# Reading a nanobody interface on a DUF4440 protein

The target is a DUF4440 domain-containing protein from Pseudomonadota: MLKNKIAYSALLIATFFISFNAHSEEARIENAEERQVMSLINKMTSSLQRGDIEKVMSTYEEGAIVMFEPGMALADREVSAQIFQEMAALKPEVTYSGHEVFIAGNIAMHISPWSMKGKTPDGQEVKQSGLSVAILRRQKDGDWKMIIDNPYASRLEN

The starting binder is a 123-residue nanobody: QVQLQESGGGLVQAGGSLRLSCAASGQGLGVLAMGWFRQAPGKEREFVALINLYTGRTYYADSVQGRFTISRDNAETTVYLQMNSLKPEDTAVYYCAAGVFSLRDPPGLYKYWGQGTQVTVSS

Computed backbone of the complex, before any changes:
């Protein structure tokens, strides 16, 4: 009885490893591309938190659309950089409560609930939250850049 | 650098109306919102009204909702505050402010401020 339990346990482990390896390779390739997309999103966020606006802007294509407020689509790169400069002055702490990444060819979609805490220069608290949907395009060098950044994807919900 | 100049303040009887103007001049990339704050004697400066310069959306403090209207001219260099049904509690110095739009109303989000215009509502 005890030998049979040990044999079943060893057999289940071996079966699991074989199936895990085949499925794991597909998941590992998919996870690698998802990690590249998430790395770009994290680069944008960490750069904003450090106030490195040049690096924030480098995560966007030249003609990218950014929605800085619900329903406000802005494609002006110079104005976007200045808005990010003002946002960085709040010393924002951004938190994501989950991530979903969907990849179709050279296009990716990143979906994440987010929250932000910051303070004005005179010490007043600022809080915001929302649902972010970002659309990214694969670049020729294999990196990703955002082409649409909408942190207010839930604005049409009543 | 953006400079803001208020005008249109004065003395008015309760129930009356005034229109404040705020003329913006200078260079100010990144200005997305203009608004009005007020400060009564011995009180903290408080939010009154805001207009988003890109969407045209307006926001009001509860105490002025339905009585005050914020708007802008066609050239979008001047913002107005139409104040109707004025009450003695509306007596304050009114300040124009400009900055990055916020869904919050703390005055620290506004980078540029005018010098203020006095509004006095007598009973």
């Amino acid at each position: 009885m005890l030998k049979n339990k040990i044999a079943y346990s060893a057999l289940l482990i071996a079966t699991f490893f074989i199936s895990f390896n085949a499925h794991s390779e597909e998941a590992r390739i998919e996870n690698a591309e998802e990690r590249q997309v998430m790395s770009l999103i994290n680069k944008m966020t960490s750069s904003l938190q450090r106030g490195d606006i040049e690096k924030v802007m480098s995560t966007y294509e030249e003609g990218a659309i950014v929605m800085f407020e619900p329903g406000m689509a802005l494609a002006d790169r110079e104005v976007s950089a200045q808005i990010f400069q003002e946002m960085a002055a709040l010393k924002p702490e951004v938190t994501y409560s989950g991530h979903e990444v969907f990849i179709a060819g050279n296009i990716a979609m990143h979906i994440s609930p987010w929250s932000m805490k910051g303070k004005t220069p005179d010490g007043q608290e600022v809080k915001q939250s929302g649902l972010s949907v970002a659309i990214l395009r694969r670049q020729k060098d294999g990196d990703w850049k955002m082409i649409i950044d909408n942190p207010y994807a839930s604005r049409l919900e009543n | 650098q953006v400079q803001l100049q208020e005008s249109g303040g004065g003395l008015v009887q309760a129930g009356g109306s005034l229109r404040l103007s705020c003329a913006a001049s200078g260079q100010g990339l990144g200005v997305l919102a203009m608004g009005w704050f007020r400060q009564a004697p011995g009180k903290e400066r408080e939010f009154v009204a805001l207009i988003n310069l890109y969407t045209g959306r307006t926001y009001y403090a509860d105490s002025v909702q339905g009585r005050f209207t914020i708007s802008r001219d066609n050239a979008e260099t001047t913002v107005y505050l139409q104040m109707n049904s004025l009450k003695p509690e509306d007596t304050a110095v009114y300040y124009c402010a400009a900055g990055v739009f916020s869904l919050r109303d703390p005055p620290g989000l506004y980078k540029y401020w005018g010098q203020g215009t006095q509004v006095t509502v007598s009973s």

Numbering runs sequentially along each chain, without an antibody scheme. The nanobody's CDR1 meets a helical stretch of the target around Q82 and I83, while CDR2 lies against strand residues E69, M72 and L74. CDR3 reaches from I83, E86 and L90 across to the strands bearing T120, Q124 and V126.

All structures and binding outcomes here are computer predictions, not measurements. Each round makes swaps in the nanobody and compares the result with the parent sequence, the best design so far.

## 1. G30S/L109E

In CDR1, the backbone of G30 hydrogen-bonds to target Q82. In CDR3, L109 nestles among target L90, T120 and V126. Predicted affinity decreases sharply, and the model cannot place the variant reliably. Putting a charge into that largely nonpolar patch is a plausible cause, though G30S may contribute.

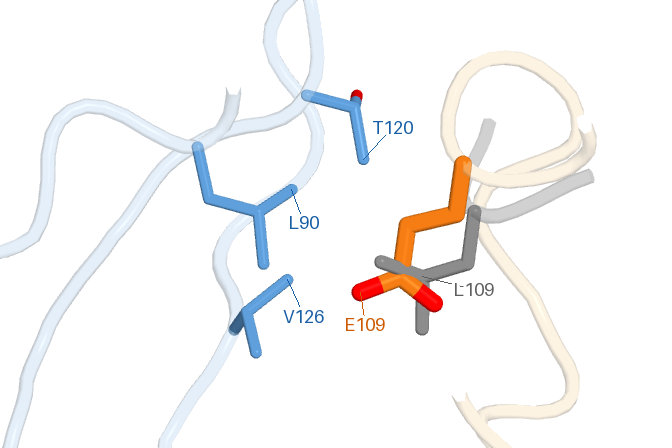
L109E beside target L90, T120 and V126, with the old side chain gray, the new one orange and target residues blue. Dashes in these pictures mark polar contacts in a single prediction; a bond that most other predictions lack is treated as absent in the text.

## 2. L32F/V100I

CDR1's L32 touches target M72 and I83, and CDR3's V100 touches I83 and E86. Enlarging both leaves predicted affinity about the same, so neither swap is kept. F32 additionally reaches L74 and V79, while I100 keeps valine's partners. Binder T55 also meets G71, and S102 hydrogen-bonds to E69. Extra contacts do not guarantee a better prediction.

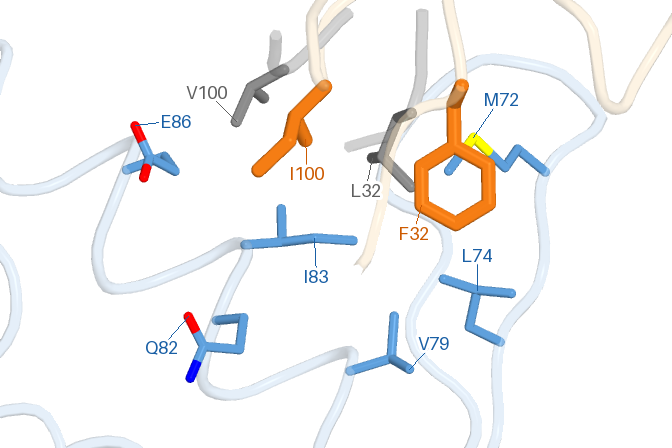
L32F/V100I with target M72, L74, V79, Q82, I83 and E86.

## 3. G30S/Y54I

G30 offers its backbone to target Q82, and Y54 in CDR2 rests against target M72 and L74. The variant comes out behind in the prediction, with an uncertain binding position. Branched isoleucine may be a poor substitute for a flat ring, but the serine, also present in round 1, could equally be responsible.

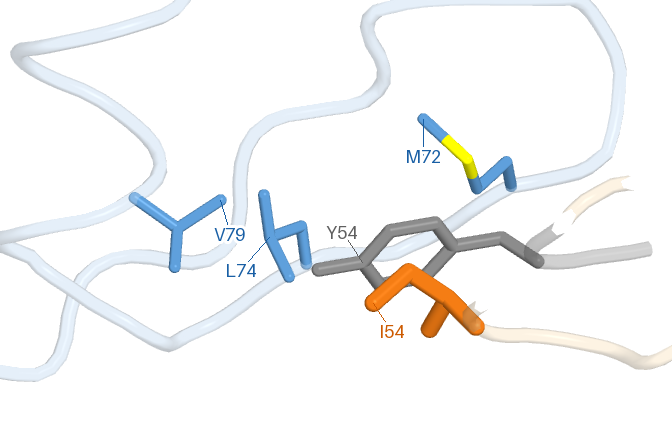
Y54I with target M72, L74 and V79.

## 4. P106E/G108Y

Both CDR3 residues meet target Q124, P106 by direct contact and G108 through a backbone hydrogen bond. The pair is predicted to impair binding, and no dependable complex emerges. Proline restricts a backbone and glycine permits unusual turns, so replacing both may reshape the loop.

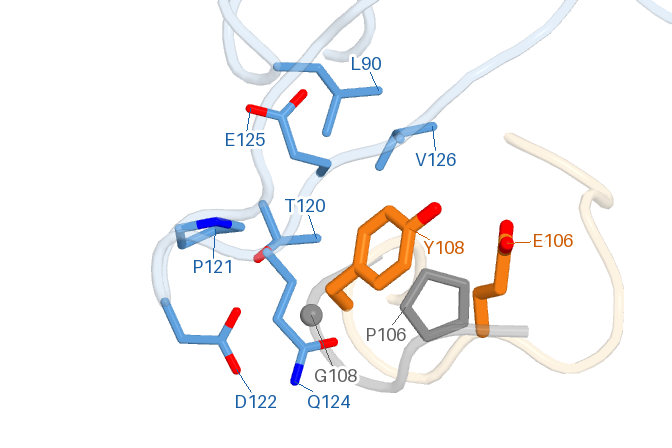
P106E/G108Y with target L90, T120, P121, D122, Q124, E125 and V126.

## 5. R104K

R104 in CDR3 only grazes target V126 and Q128. With lysine there, the nanobody is less likely to bind, by the model, and its placement becomes uncertain. The charge is unchanged and the original contacts are faint, so they do not explain the result.

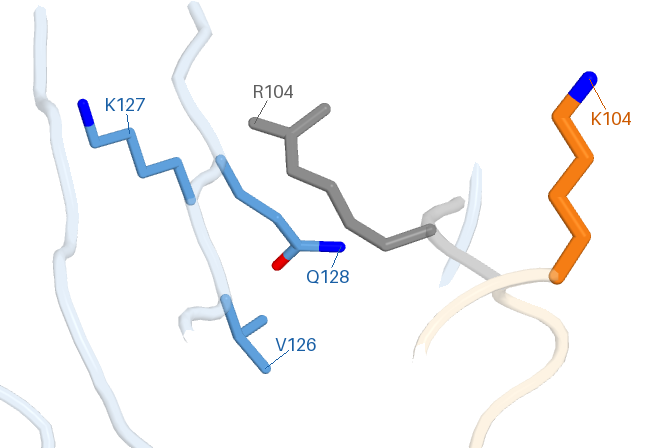
R104K laid onto the parent's pose, near target V126, K127 and Q128.

## 6. Y54L/L109V

Y54 covers target M72 and L74, while L109 sits against L90, T120 and V126. Predicted affinity decreases, and the model settles on no clear arrangement. Both replacements are hydrophobic but smaller, which suggests that reach and shape matter at one or both positions. The starting design remains the parent sequence.

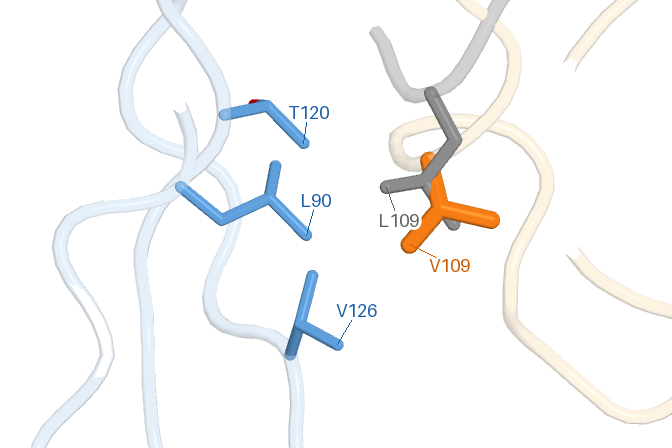
L109V with target L90, T120 and V126.

## 7. P106I

P106 in CDR3 leans on target Q124. This single swap is predicted to improve binding. I106 retains Q124 and adds V126, and binder S102 gains a hydrogen bond to E69. Isoleucine's branched hydrocarbon probably covers the exposed valine better than proline's compact ring. P106I enters the parent sequence.

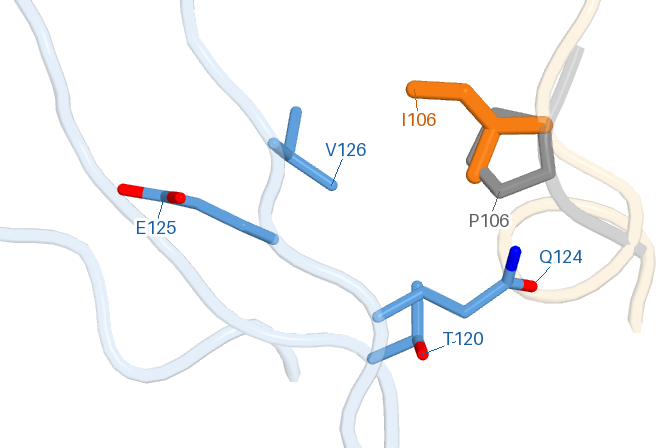
P106I with target T120, Q124, E125 and V126.

## 8. G30E/G108Q

In the new parent, G30 just brushes target Q82, and G108 still makes its backbone hydrogen bond to Q124. The variant falls far behind in the prediction and has no trustworthy pose. Glutamate may be unwelcome near the helix's nonpolar V79 and I83, or position 108 may lack room for a side chain.

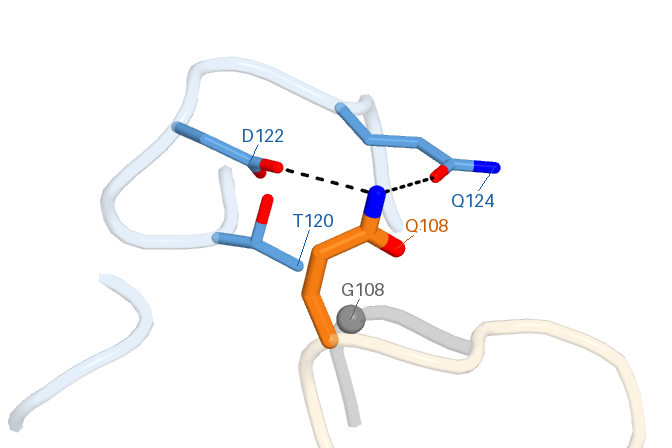
G108Q with target T120, D122 and Q124.

## 9. L32M/Y54F

L32 contacts target M72 and I83. Y54 lies against M72 and L74, and in this parent also hydrogen-bonds to the backbone of A73. Predicted affinity decreases. M32 keeps leucine's partners, whereas F54 holds M72 but loses L74 and the hydrogen bond. The missing hydroxyl is the likelier cause, since it may anchor the ring against the strand.

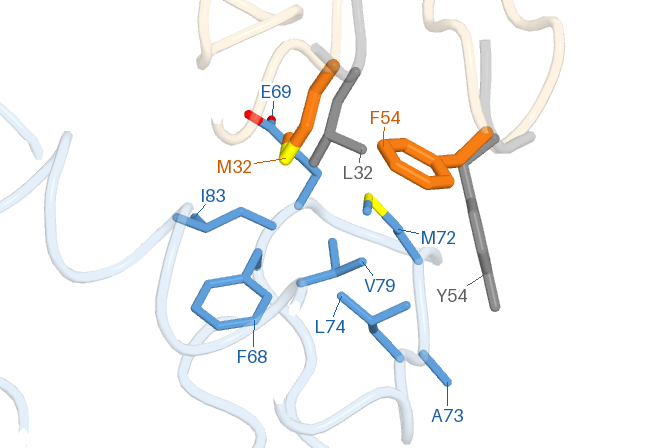
L32M/Y54F with target F68, E69, M72, A73, L74, V79 and I83.

## 10. L29Y/K111I

CDR1's L29 touches target Q82, and CDR3's K111 forms a salt bridge with target E86. By the model, this variant is much less likely to bind, and where it would sit is unclear. Isoleucine cannot replace lysine's charge pairing, although the bulkier tyrosine could also disturb the fit.

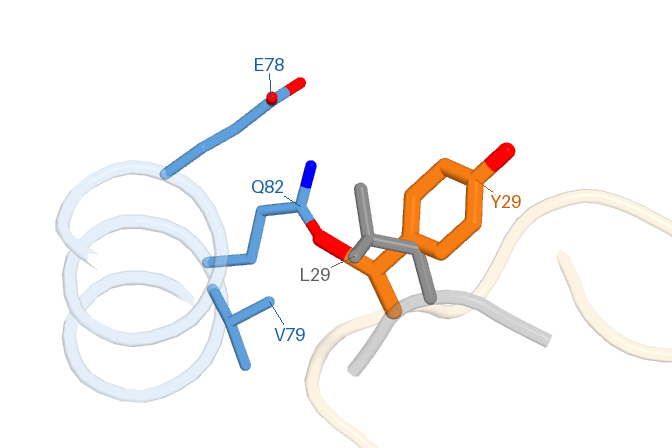
L29Y with target E78, V79 and Q82.

## 11. L29P/V100Q

L29 rests on target Q82, and V100 on E86. The swaps are predicted to impair binding. P29 leaves Q82 and only skims E86, Q100 stays against E86, and binder F101 loses contact with L90. Proline may distort CDR1, or glutamine may shift CDR3 along the helix.

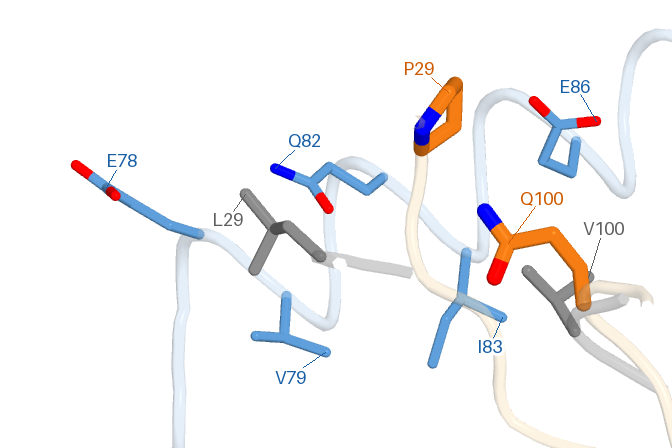
L29P/V100Q with target E78, V79, Q82, I83 and E86.

## 12. L32M

L32, which touches target M72 and I83, now changes alone. Predicted affinity is essentially unchanged, and the parent sequence stays. Methionine meets the same partners, so this spot seems to accept different hydrophobic shapes. The result also points to Y54F as the source of round 9's decrease.

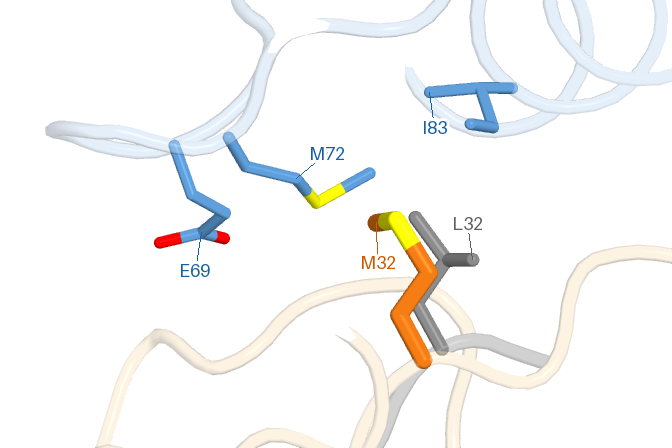
L32M with target E69, M72 and I83.

## 13. I106L/P107L

I106 lies across target Q124 and V126, while its CDR3 neighbor P107 makes only glancing contact with Q124. Predicted affinity decreases steeply, leaving no well-defined complex. P107 contributes little surface but may hold the loop in shape, though this pair cannot separate that from the change at 106.

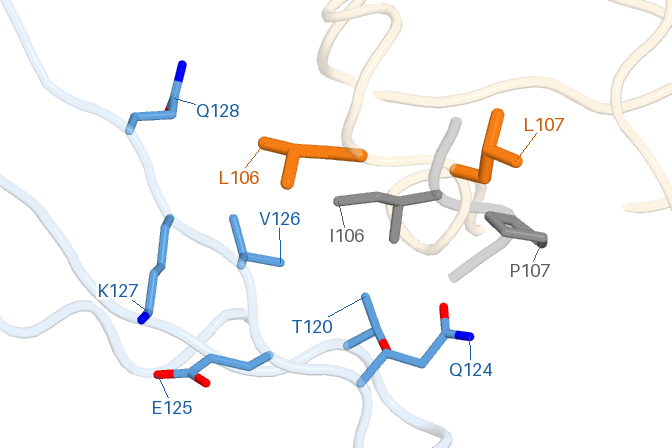
I106L/P107L with target T120, Q124, E125, V126, K127 and Q128.

## 14. G30L/L103I

G30 scarcely reaches target Q82, and L103 in CDR3 contacts target Q128. The variant comes out far ahead in the prediction. L30 now lies against V79 and I83, I103 keeps Q128, and binder V100 regains I83.

Leucine probably covers a hydrophobic helix face that glycine left open, which would also fit the poor showing of variants with serine or glutamate here. Neither swap is tested alone, so the credit is uncertain. Both join the parent sequence.

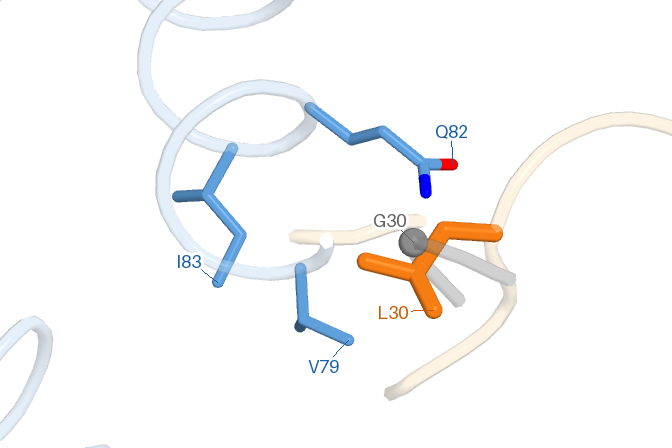
G30L with target V79, Q82 and I83.

## 15. I106L

I106 spans target Q124 and V126. With leucine instead, the prediction is about level, and isoleucine is retained. L106 keeps both partners, although binder L109 loses V126. Either aliphatic side chain appears adequate. This casts suspicion on P107L in round 13, with the caveat that the parent has since changed.

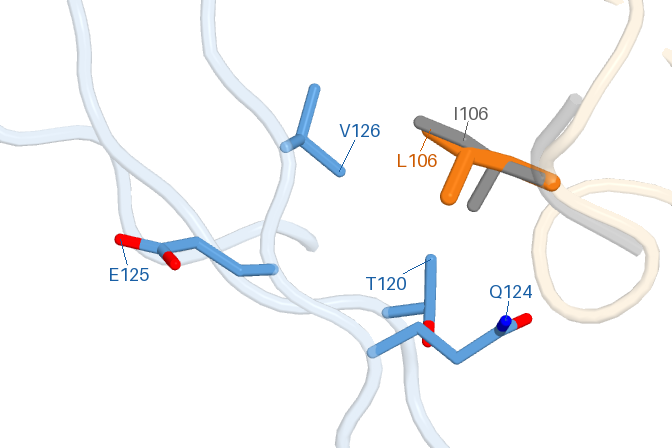
I106L with target T120, Q124, E125 and V126.

## 16. S102A/P107L

S102 in CDR3 hydrogen-bonds to target E69 through both backbone and side chain, and P107 lightly touches Q124. This design comes out behind in the prediction and is dropped. A102 keeps only the backbone bond, while L107 gains a backbone bond to Q124. That gain apparently cannot offset losing serine's hydroxyl, proline's rigidity, or both.

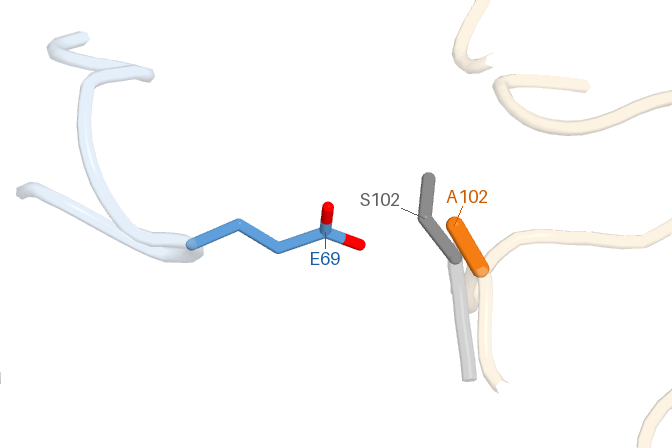
S102A with target E69.

## 17. L32F/R104E

L32 contacts target M72 and I83, while R104 has no persistent partner on the target. Predicted affinity increases, and both swaps are carried forward. F32 adds V79, binder T55 gains G71, and L30 trades I83 for Q82. E104 makes no lasting contact either.

The ring may fill the space between strand and helix more fully, but L32F brought no net gain in round 2, with a different companion swap and parent. R104E could act through overall charge or loop shape, so neither swap can claim the increase.

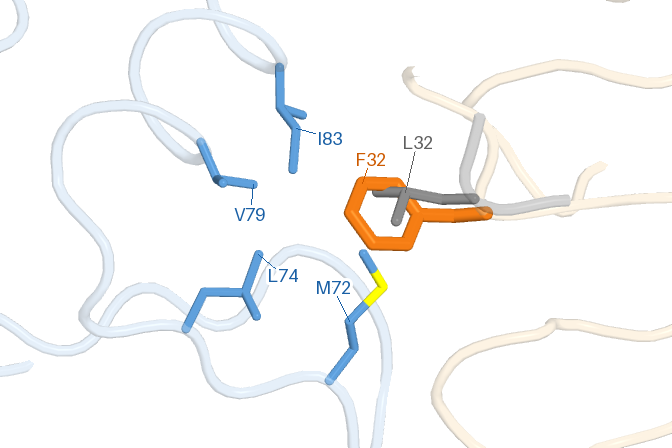
L32F with target M72, L74, V79 and I83.

## What this target asks of a binder

The best design carries G30L/L32F/L103I/R104E/P106I. It is far ahead of the start in predicted binding, and its interface is modelled with confidence.

Its sequence is: QVQLQESGGGLVQAGGSLRLSCAASGQGLLVFAMGWFRQAPGKEREFVALINLYTGRTYYADSVQGRFTISRDNAETTVYLQMNSLKPEDTAVYYCAAGVFSIEDIPGLYKYWGQGTQVTVSS

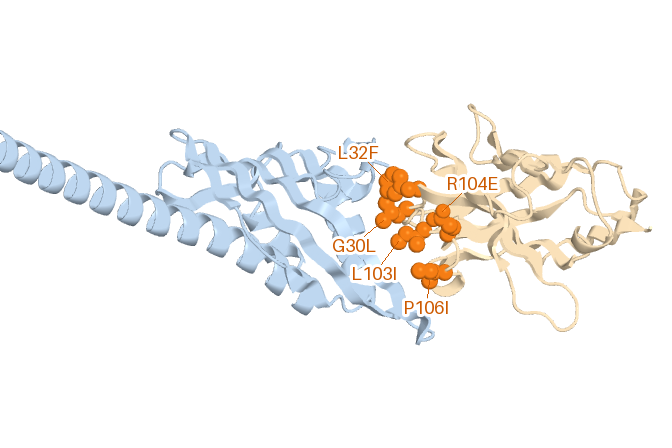
The final complex, with the target pale blue, the binder pale orange and side chains that differ from the start as orange spheres.

The predictions favor hydrophobic cover over two areas of the target. Around M72, V79 and I83, the binder is best served by leucine at 30 and a sizable nonpolar residue at 32, supported by V100 and F101 along the helix. Around L90, T120, Q124 and V126, the predictions favor leucine at 109 and isoleucine or leucine at 106, with I103 reaching Q128 nearby.

Polar contacts frame these patches. Binder Y54 combines a ring over M72 and L74 with a hydroxyl for the A73 backbone. N52 and S102 hydrogen-bond to target E69, G108's backbone meets Q124, and K111 pairs with E86.

The predictions argue against removing those polar groups, putting serine or glutamate at 30, shortening or charging 109, and replacing L29, P107 or G108. Most of these warnings come from paired swaps and remain tentative. Position 104 shows the limits of reading contacts: it hardly meets the target, yet lysine there lowers predicted affinity while glutamate appears in the best design.